The target is a putative transcriptional regulator of the ModE family, from Desulfococcaceae.

Target sequence: MEKDKPIQWRLRSKIWLEVEGRPVMGEGRMAMLQAIYRHGSIIEASRETGIPYRKMRGAIRDMEKIIGRPLVHAYRGGDDGGGAVLTADALSLIDSFKKFSSDVQKEAGVRL

Starting nanobody, numbered sequentially along the chain: EVQLVESGGGLVQAGGSLRLSCVASGINLENSGNAWYRQPPGNERDWVATINKKNTVYADSVKGRFTVSRDNAKNTLYLQMNSLEPEDTATYYCWDVDEVIWGQGTLVTVSS

Backbone model:
């Protein structure tokens, strides 16, 4: 009976980048950086994603500590008040992670 | 299919001006974040400018000479380049944060 009802498995994967065993970038953190970039503001990115502001700042600080490079410059003042910009290293990290993630998803989909 | 297509490059005398265009298809630029990059001959790709929902930000080397803008009705990103210098000679690329994609580039040559 059970042999006439095969299980339809679908392989899924979750990917992240590490430095010396310490996780730095995954899909969630990429989405966080993309929202910060799109809005030019950590506060507005927090509202859009539903991730608490303190949690976003903590995640950014953690990534920067592990990689030894700044990823987000937050500033105060200006015509619209404070804001945030991503560094060139942050944009490069998004670009690289997207490419790696896409390549792995293709392999997972076609393998077997 | 998502595409970014740059145009408007060419040969220009030092002190001159050019306007580059980046037409997007398959995505809506209005709610995204975009950047211009440039790759001088024999060098790596350098960040030039960013535009997002909140503001525009420029590399120090182009600040005051270049202006980035978007025309949402035409789904087009622009880079107005004034007071061009030979050091501005490069292939210029547009980039989108949400799809993490590049255009094919448009060559700008500034002769002295």

All structures and binding outcomes here are computed predictions, and none comes from an experiment.

The binder's N31, in CDR1, only grazes the target's R38. True or false: the N31->D mutant is predicted to outperform the starting sequence? False, the two tie. Aspartate stays just as peripheral, probably too distant for a useful salt bridge, so the parent sequence is unchanged.

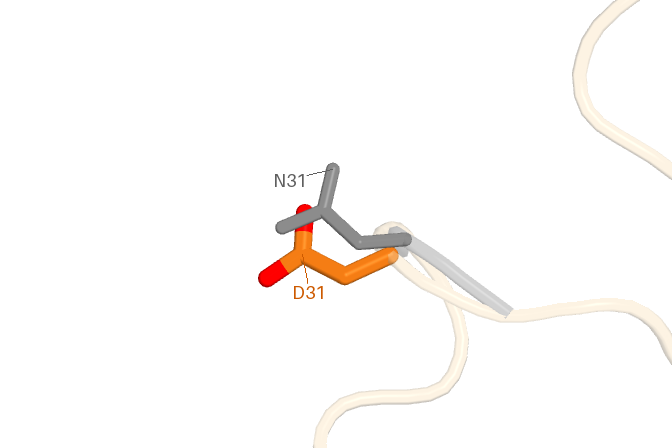
N31->D, with no target residue close enough to draw; close-ups show the old side chain in gray, the new in orange and target residues in blue. Here and below, any dashes link polar atoms that lie close in one sampled model; some don't hold up in repeat predictions, and the text doesn't count them.

In CDR2, V57 rests against the target's V85. What is the expected effect of V57->D? It is expected to enhance binding. Aspartate hardly reaches V85, so the contacts don't explain the gain. This mutant becomes the parent sequence.

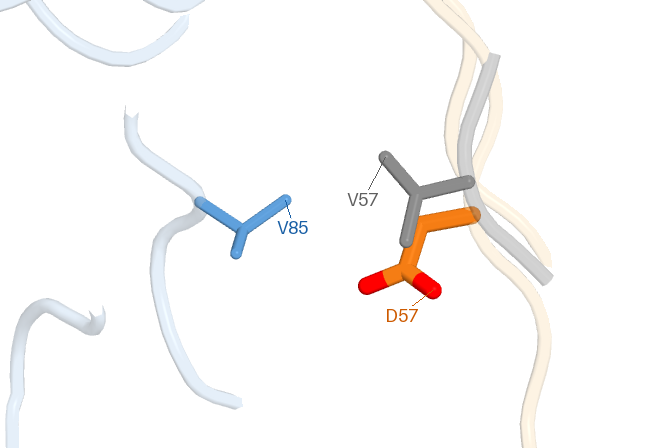
V57->D beside the target's V85.

The new D57 only brushes the target's V85. Is D57->L a predicted improvement or a regression? Neither, it performs on par. Leucine makes equally little contact, and the binder's W95 loses its packing against the target's I94. The tie suggests that negative charge was not behind the previous gain. D57 stays.

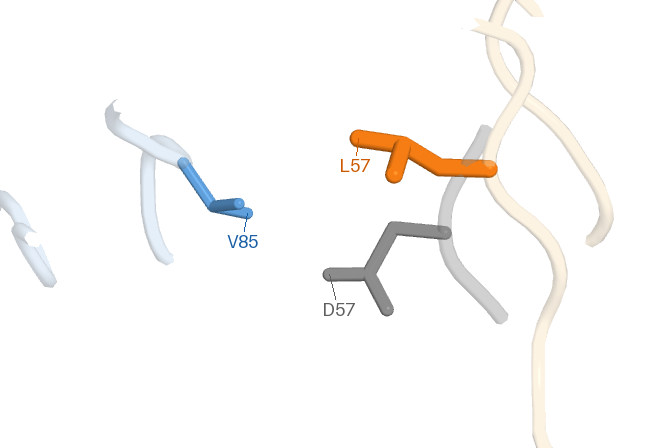
D57->L beside the target's V85.

S32, in CDR1, sits at the fringe of the target's R38. What consequence does S32->L have? Predicted binding becomes much weaker, and no reliable complex emerges. Serine makes little contact, but it may occupy a space too tight or too polar for leucine.

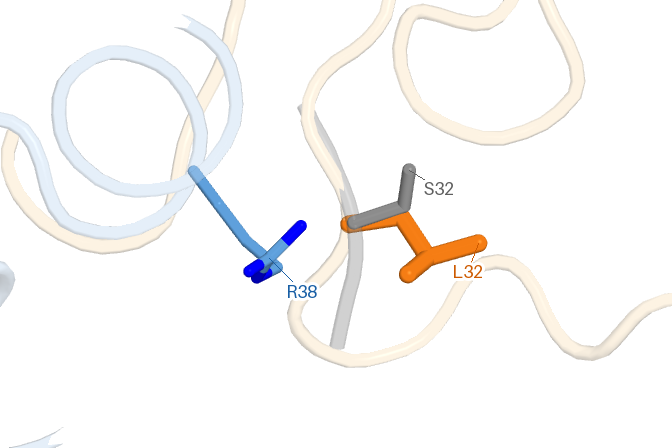
S32->L near the target's R38.

Its neighbor G33 lightly touches the target's Y37 and R38. Does G33->F improve predicted binding? No, it makes it far worse, leaving the binder's placement uncertain. Glycine needs little room and permits unusual backbone angles, so a phenyl ring could either crowd the target or distort the loop.

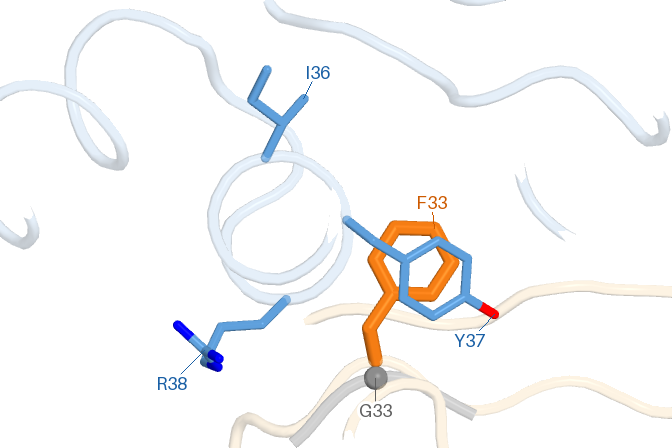
G33->F, overlaid on the parent's pose, with the target's I36, Y37 and R38.

Back in CDR2, N55 hydrogen-bonds to the target's Y75. True or false: N55->F should outperform the parent sequence? True, it is predicted to bind better. Phenylalanine gives up the hydrogen bond and lies against the target's G40 and V85. Covering that nonpolar surface is plausibly worth more than a polar contact that water can replace. The parent sequence now carries both D57 and F55.

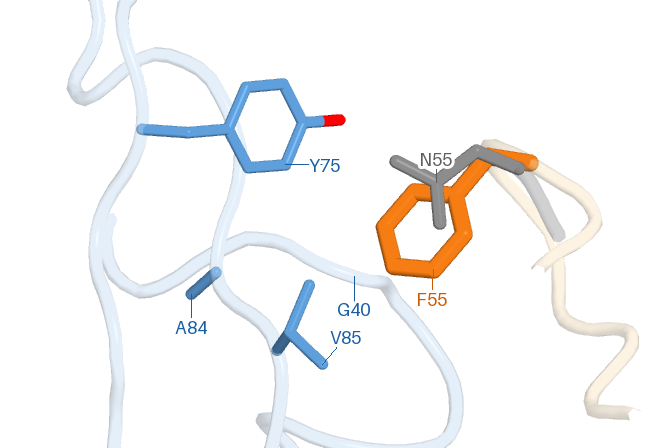
N55->F with the target's G40, Y75, A84 and V85.

N52, in the same loop, hydrogen-bonds to the backbone of the target's Y37 and leans on R38. What should we expect from N52->Y? Sharply diminished binding is predicted, with no dependable binding mode. A short amide suits a close approach to the target's backbone, whereas tyrosine probably holds its hydroxyl too far out to do the same job.

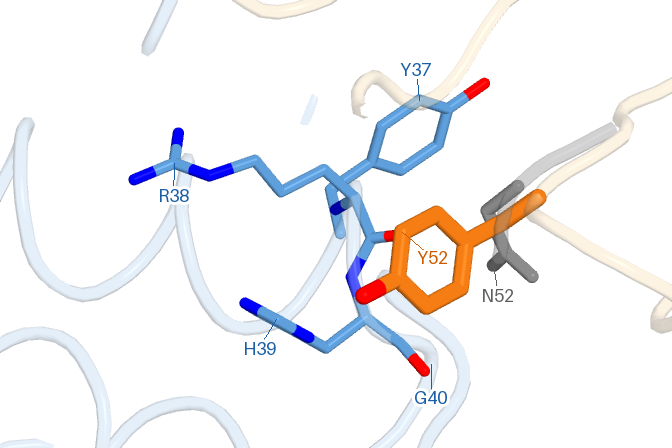
N52->Y, overlaid on the parent's pose, with the target's Y37, R38, H39 and G40.

The binder's K54 lies across the target's G40 and G83 and hydrogen-bonds to the backbone of G82. Is K54->T an improvement or a regression? The model predicts a large regression. Threonine merely skims H39 and G40, and the binder's W95 loses a hydrogen bond to the target's D95. Lysine's reach seems to matter: its long chain can cover exposed glycines while its amine finds the backbone.

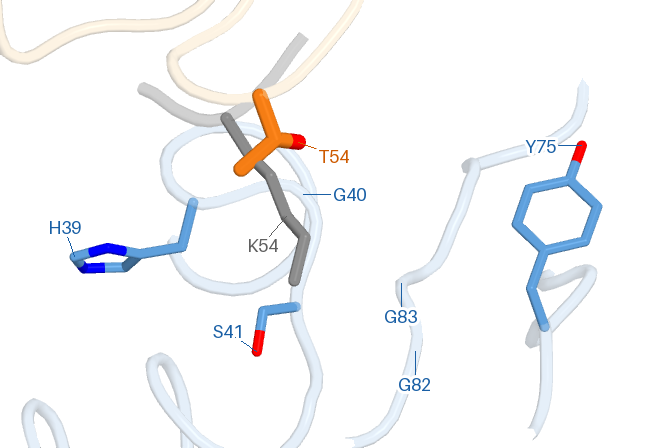
K54->T with the target's H39, G40, S41, Y75, G82 and G83.

T50, at the start of CDR2, both packs against the target's Y37 and hydrogen-bonds to it. What does T50->I do to binding? It becomes much weaker in the prediction. Isoleucine still meets Y37 and also reaches V85, but the hydrogen bond goes, as does the one from the binder's W95 to the target's D95. The extra packing apparently cannot make up for threonine's hydroxyl and compact fit.

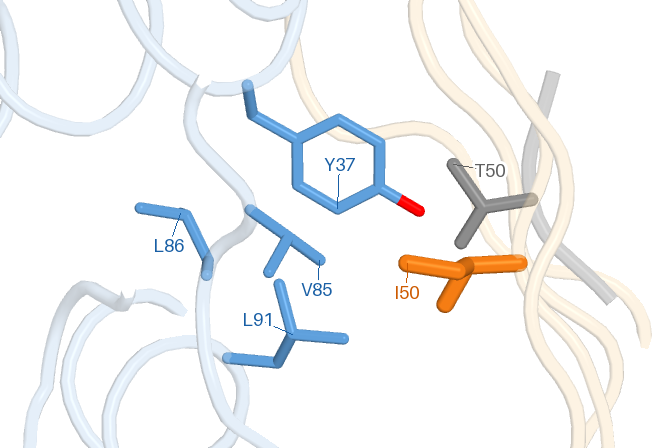
T50->I with the target's Y37, V85, L86 and L91.

The parent sequence still has N52, bonded to the target's Y37 backbone and resting on R38. Does N52->F improve binding? No, it is predicted to be far worse, and the model finds no convincing arrangement. Rings with and without a hydroxyl fare alike, which points to their bulk, the missing amide, or both.

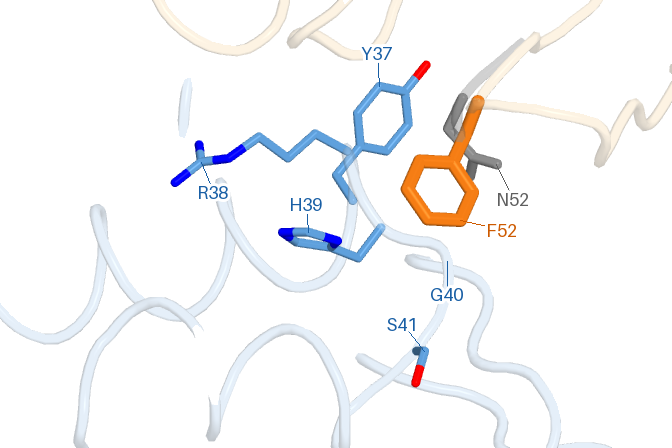
N52->F, overlaid on the parent's pose, with the target's Y37, R38, H39, G40 and S41.

The binder's N31 has only its glancing contact with the target's R38. True or false: N31->G beats the parent sequence? False, the prediction is a tie. Glycine is just as marginal a neighbor to R38, suggesting that the asparagine side chain contributes little. N31 is retained.

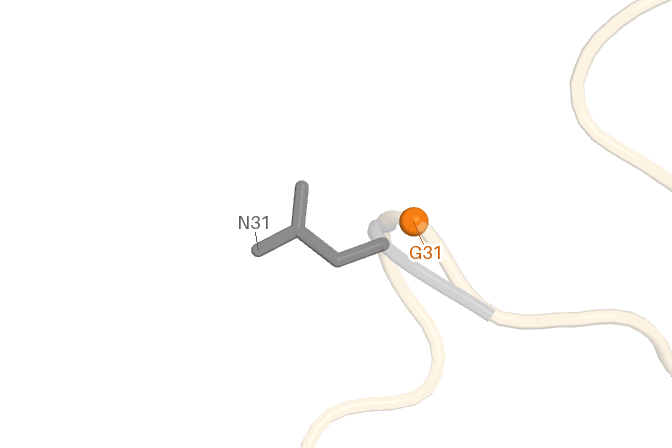
N31->G, with no target residue near enough to draw.

W95, in CDR3, packs against the target's Y37 and L91 and hydrogen-bonds to its D95. What is the expected effect of W95->L? Binding is expected to fall steeply, and no trustworthy complex is found. Leucine is hydrophobic too, but it lacks both the broad ring and the hydrogen-bond donor that likely let tryptophan tie these residues together.

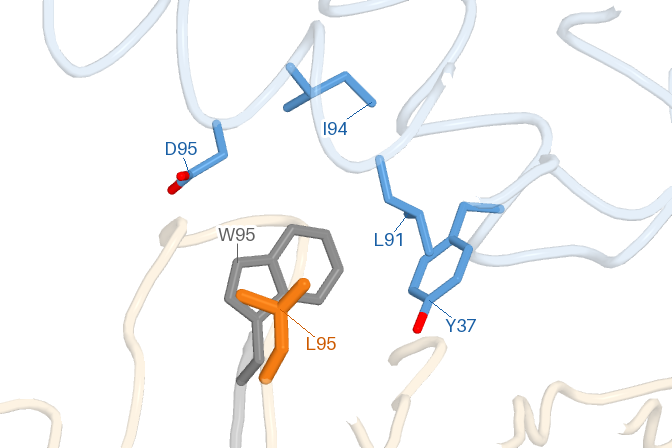
W95->L with the target's Y37, L91, I94 and D95.

Also in CDR3, V97 nestles against the target's Q34 and Y37, with a backbone hydrogen bond to Q34. Is V97->I a step forward or back? Neither, predicted binding is about level. Isoleucine preserves those contacts and adds the target's I94. There seems to be room for another carbon but little reward for it, and V97 stays.

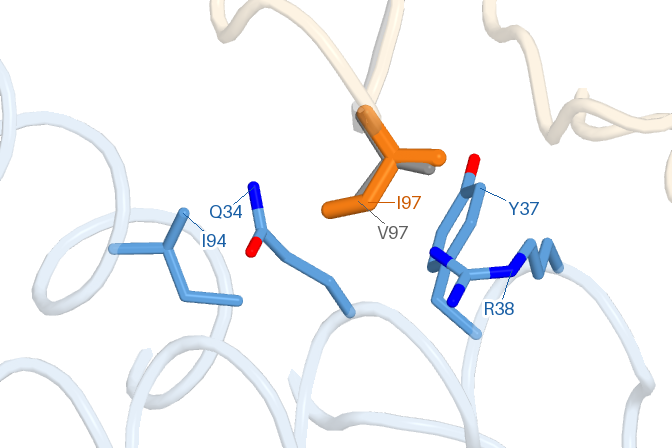
V97->I with the target's Q34, Y37, R38 and I94.

N31 remains at the edge of the binder's footprint, just touching the target's R38. What consequence does N31->R have? Essentially none, as predicted binding is unchanged. Arginine also makes minimal contact. With negative, positive and absent side chains all tying, this position probably faces mostly solvent. The parent sequence keeps N31.

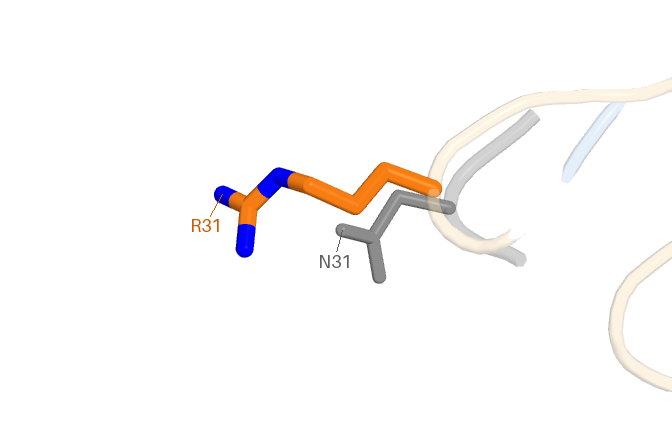
N31->R, with no target residue within drawing range.

N34, in CDR1, makes a backbone hydrogen bond with the target's Y37. Does N34->I improve predicted binding? No, it makes it much worse. The bond disappears, and isoleucine scarcely meets Y37. A branched, nonpolar side chain may shift the local geometry, which would explain how a side-chain mutation disrupts a backbone interaction.

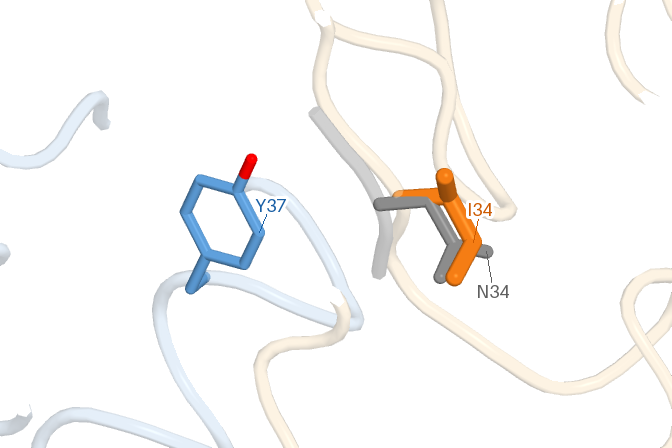
N34->I beside the target's Y37.

V100, in CDR3, packs against the target's I94, D95 and K98. True or false: V100->Q should outperform the parent sequence? False, it is predicted to underperform badly, with no well-defined complex. Although two of these neighbors are charged, valine likely fits against I94 and their nonpolar carbons in a way that longer, polar glutamine cannot.

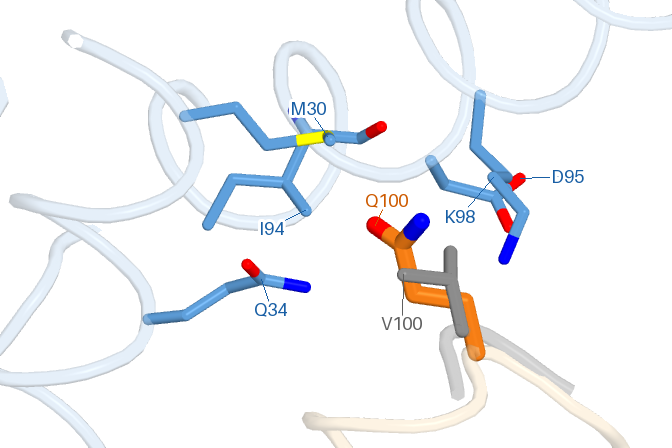
V100->Q with the target's M30, Q34, I94, D95 and K98.

The best design overall carries V57->D and N55->F. It is predicted to bind far better than the starting nanobody, though confidence in its modelled interface is only moderate.

Final sequence: EVQLVESGGGLVQAGGSLRLSCVASGINLENSGNAWYRQPPGNERDWVATINKKFTDYADSVKGRFTVSRDNAKNTLYLQMNSLEPEDTATYYCWDVDEVIWGQGTLVTVSS

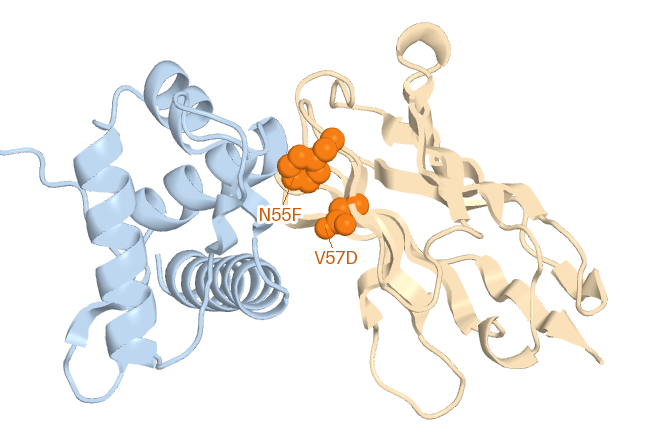
The final complex, with the target in pale blue, the binder in pale orange and the side chains changed from the start as orange spheres.

The predictions favor a binder that fits closely around the target's Y37 and R38. That means compact polar residues at binder positions 34, 50 and 52, which hydrogen-bond with Y37, and small ones at 32 and 33. Alongside them, a long lysine at 54 reaches the target's G82 and G83, and a phenylalanine at 55 covers G40 and V85.

In CDR3, the models favor tryptophan at 95 to link the target's Y37, L91 and D95, valine or isoleucine at 97 against Q34 and Y37, and a small hydrophobic residue at 100 against I94. The binder's K53 and D98 engage R38, through a backbone hydrogen bond and a salt bridge respectively, and W102 hydrogen-bonds to the target's D95, though none of the three was varied. Position 31 is tolerant, and 57 does better with aspartate or leucine than with valine.

The changes to avoid, by these predictions, are bulk at 32, 33 or 52, isoleucine at 34 or 50, shorter side chains at 54 or 95, and glutamine at 100.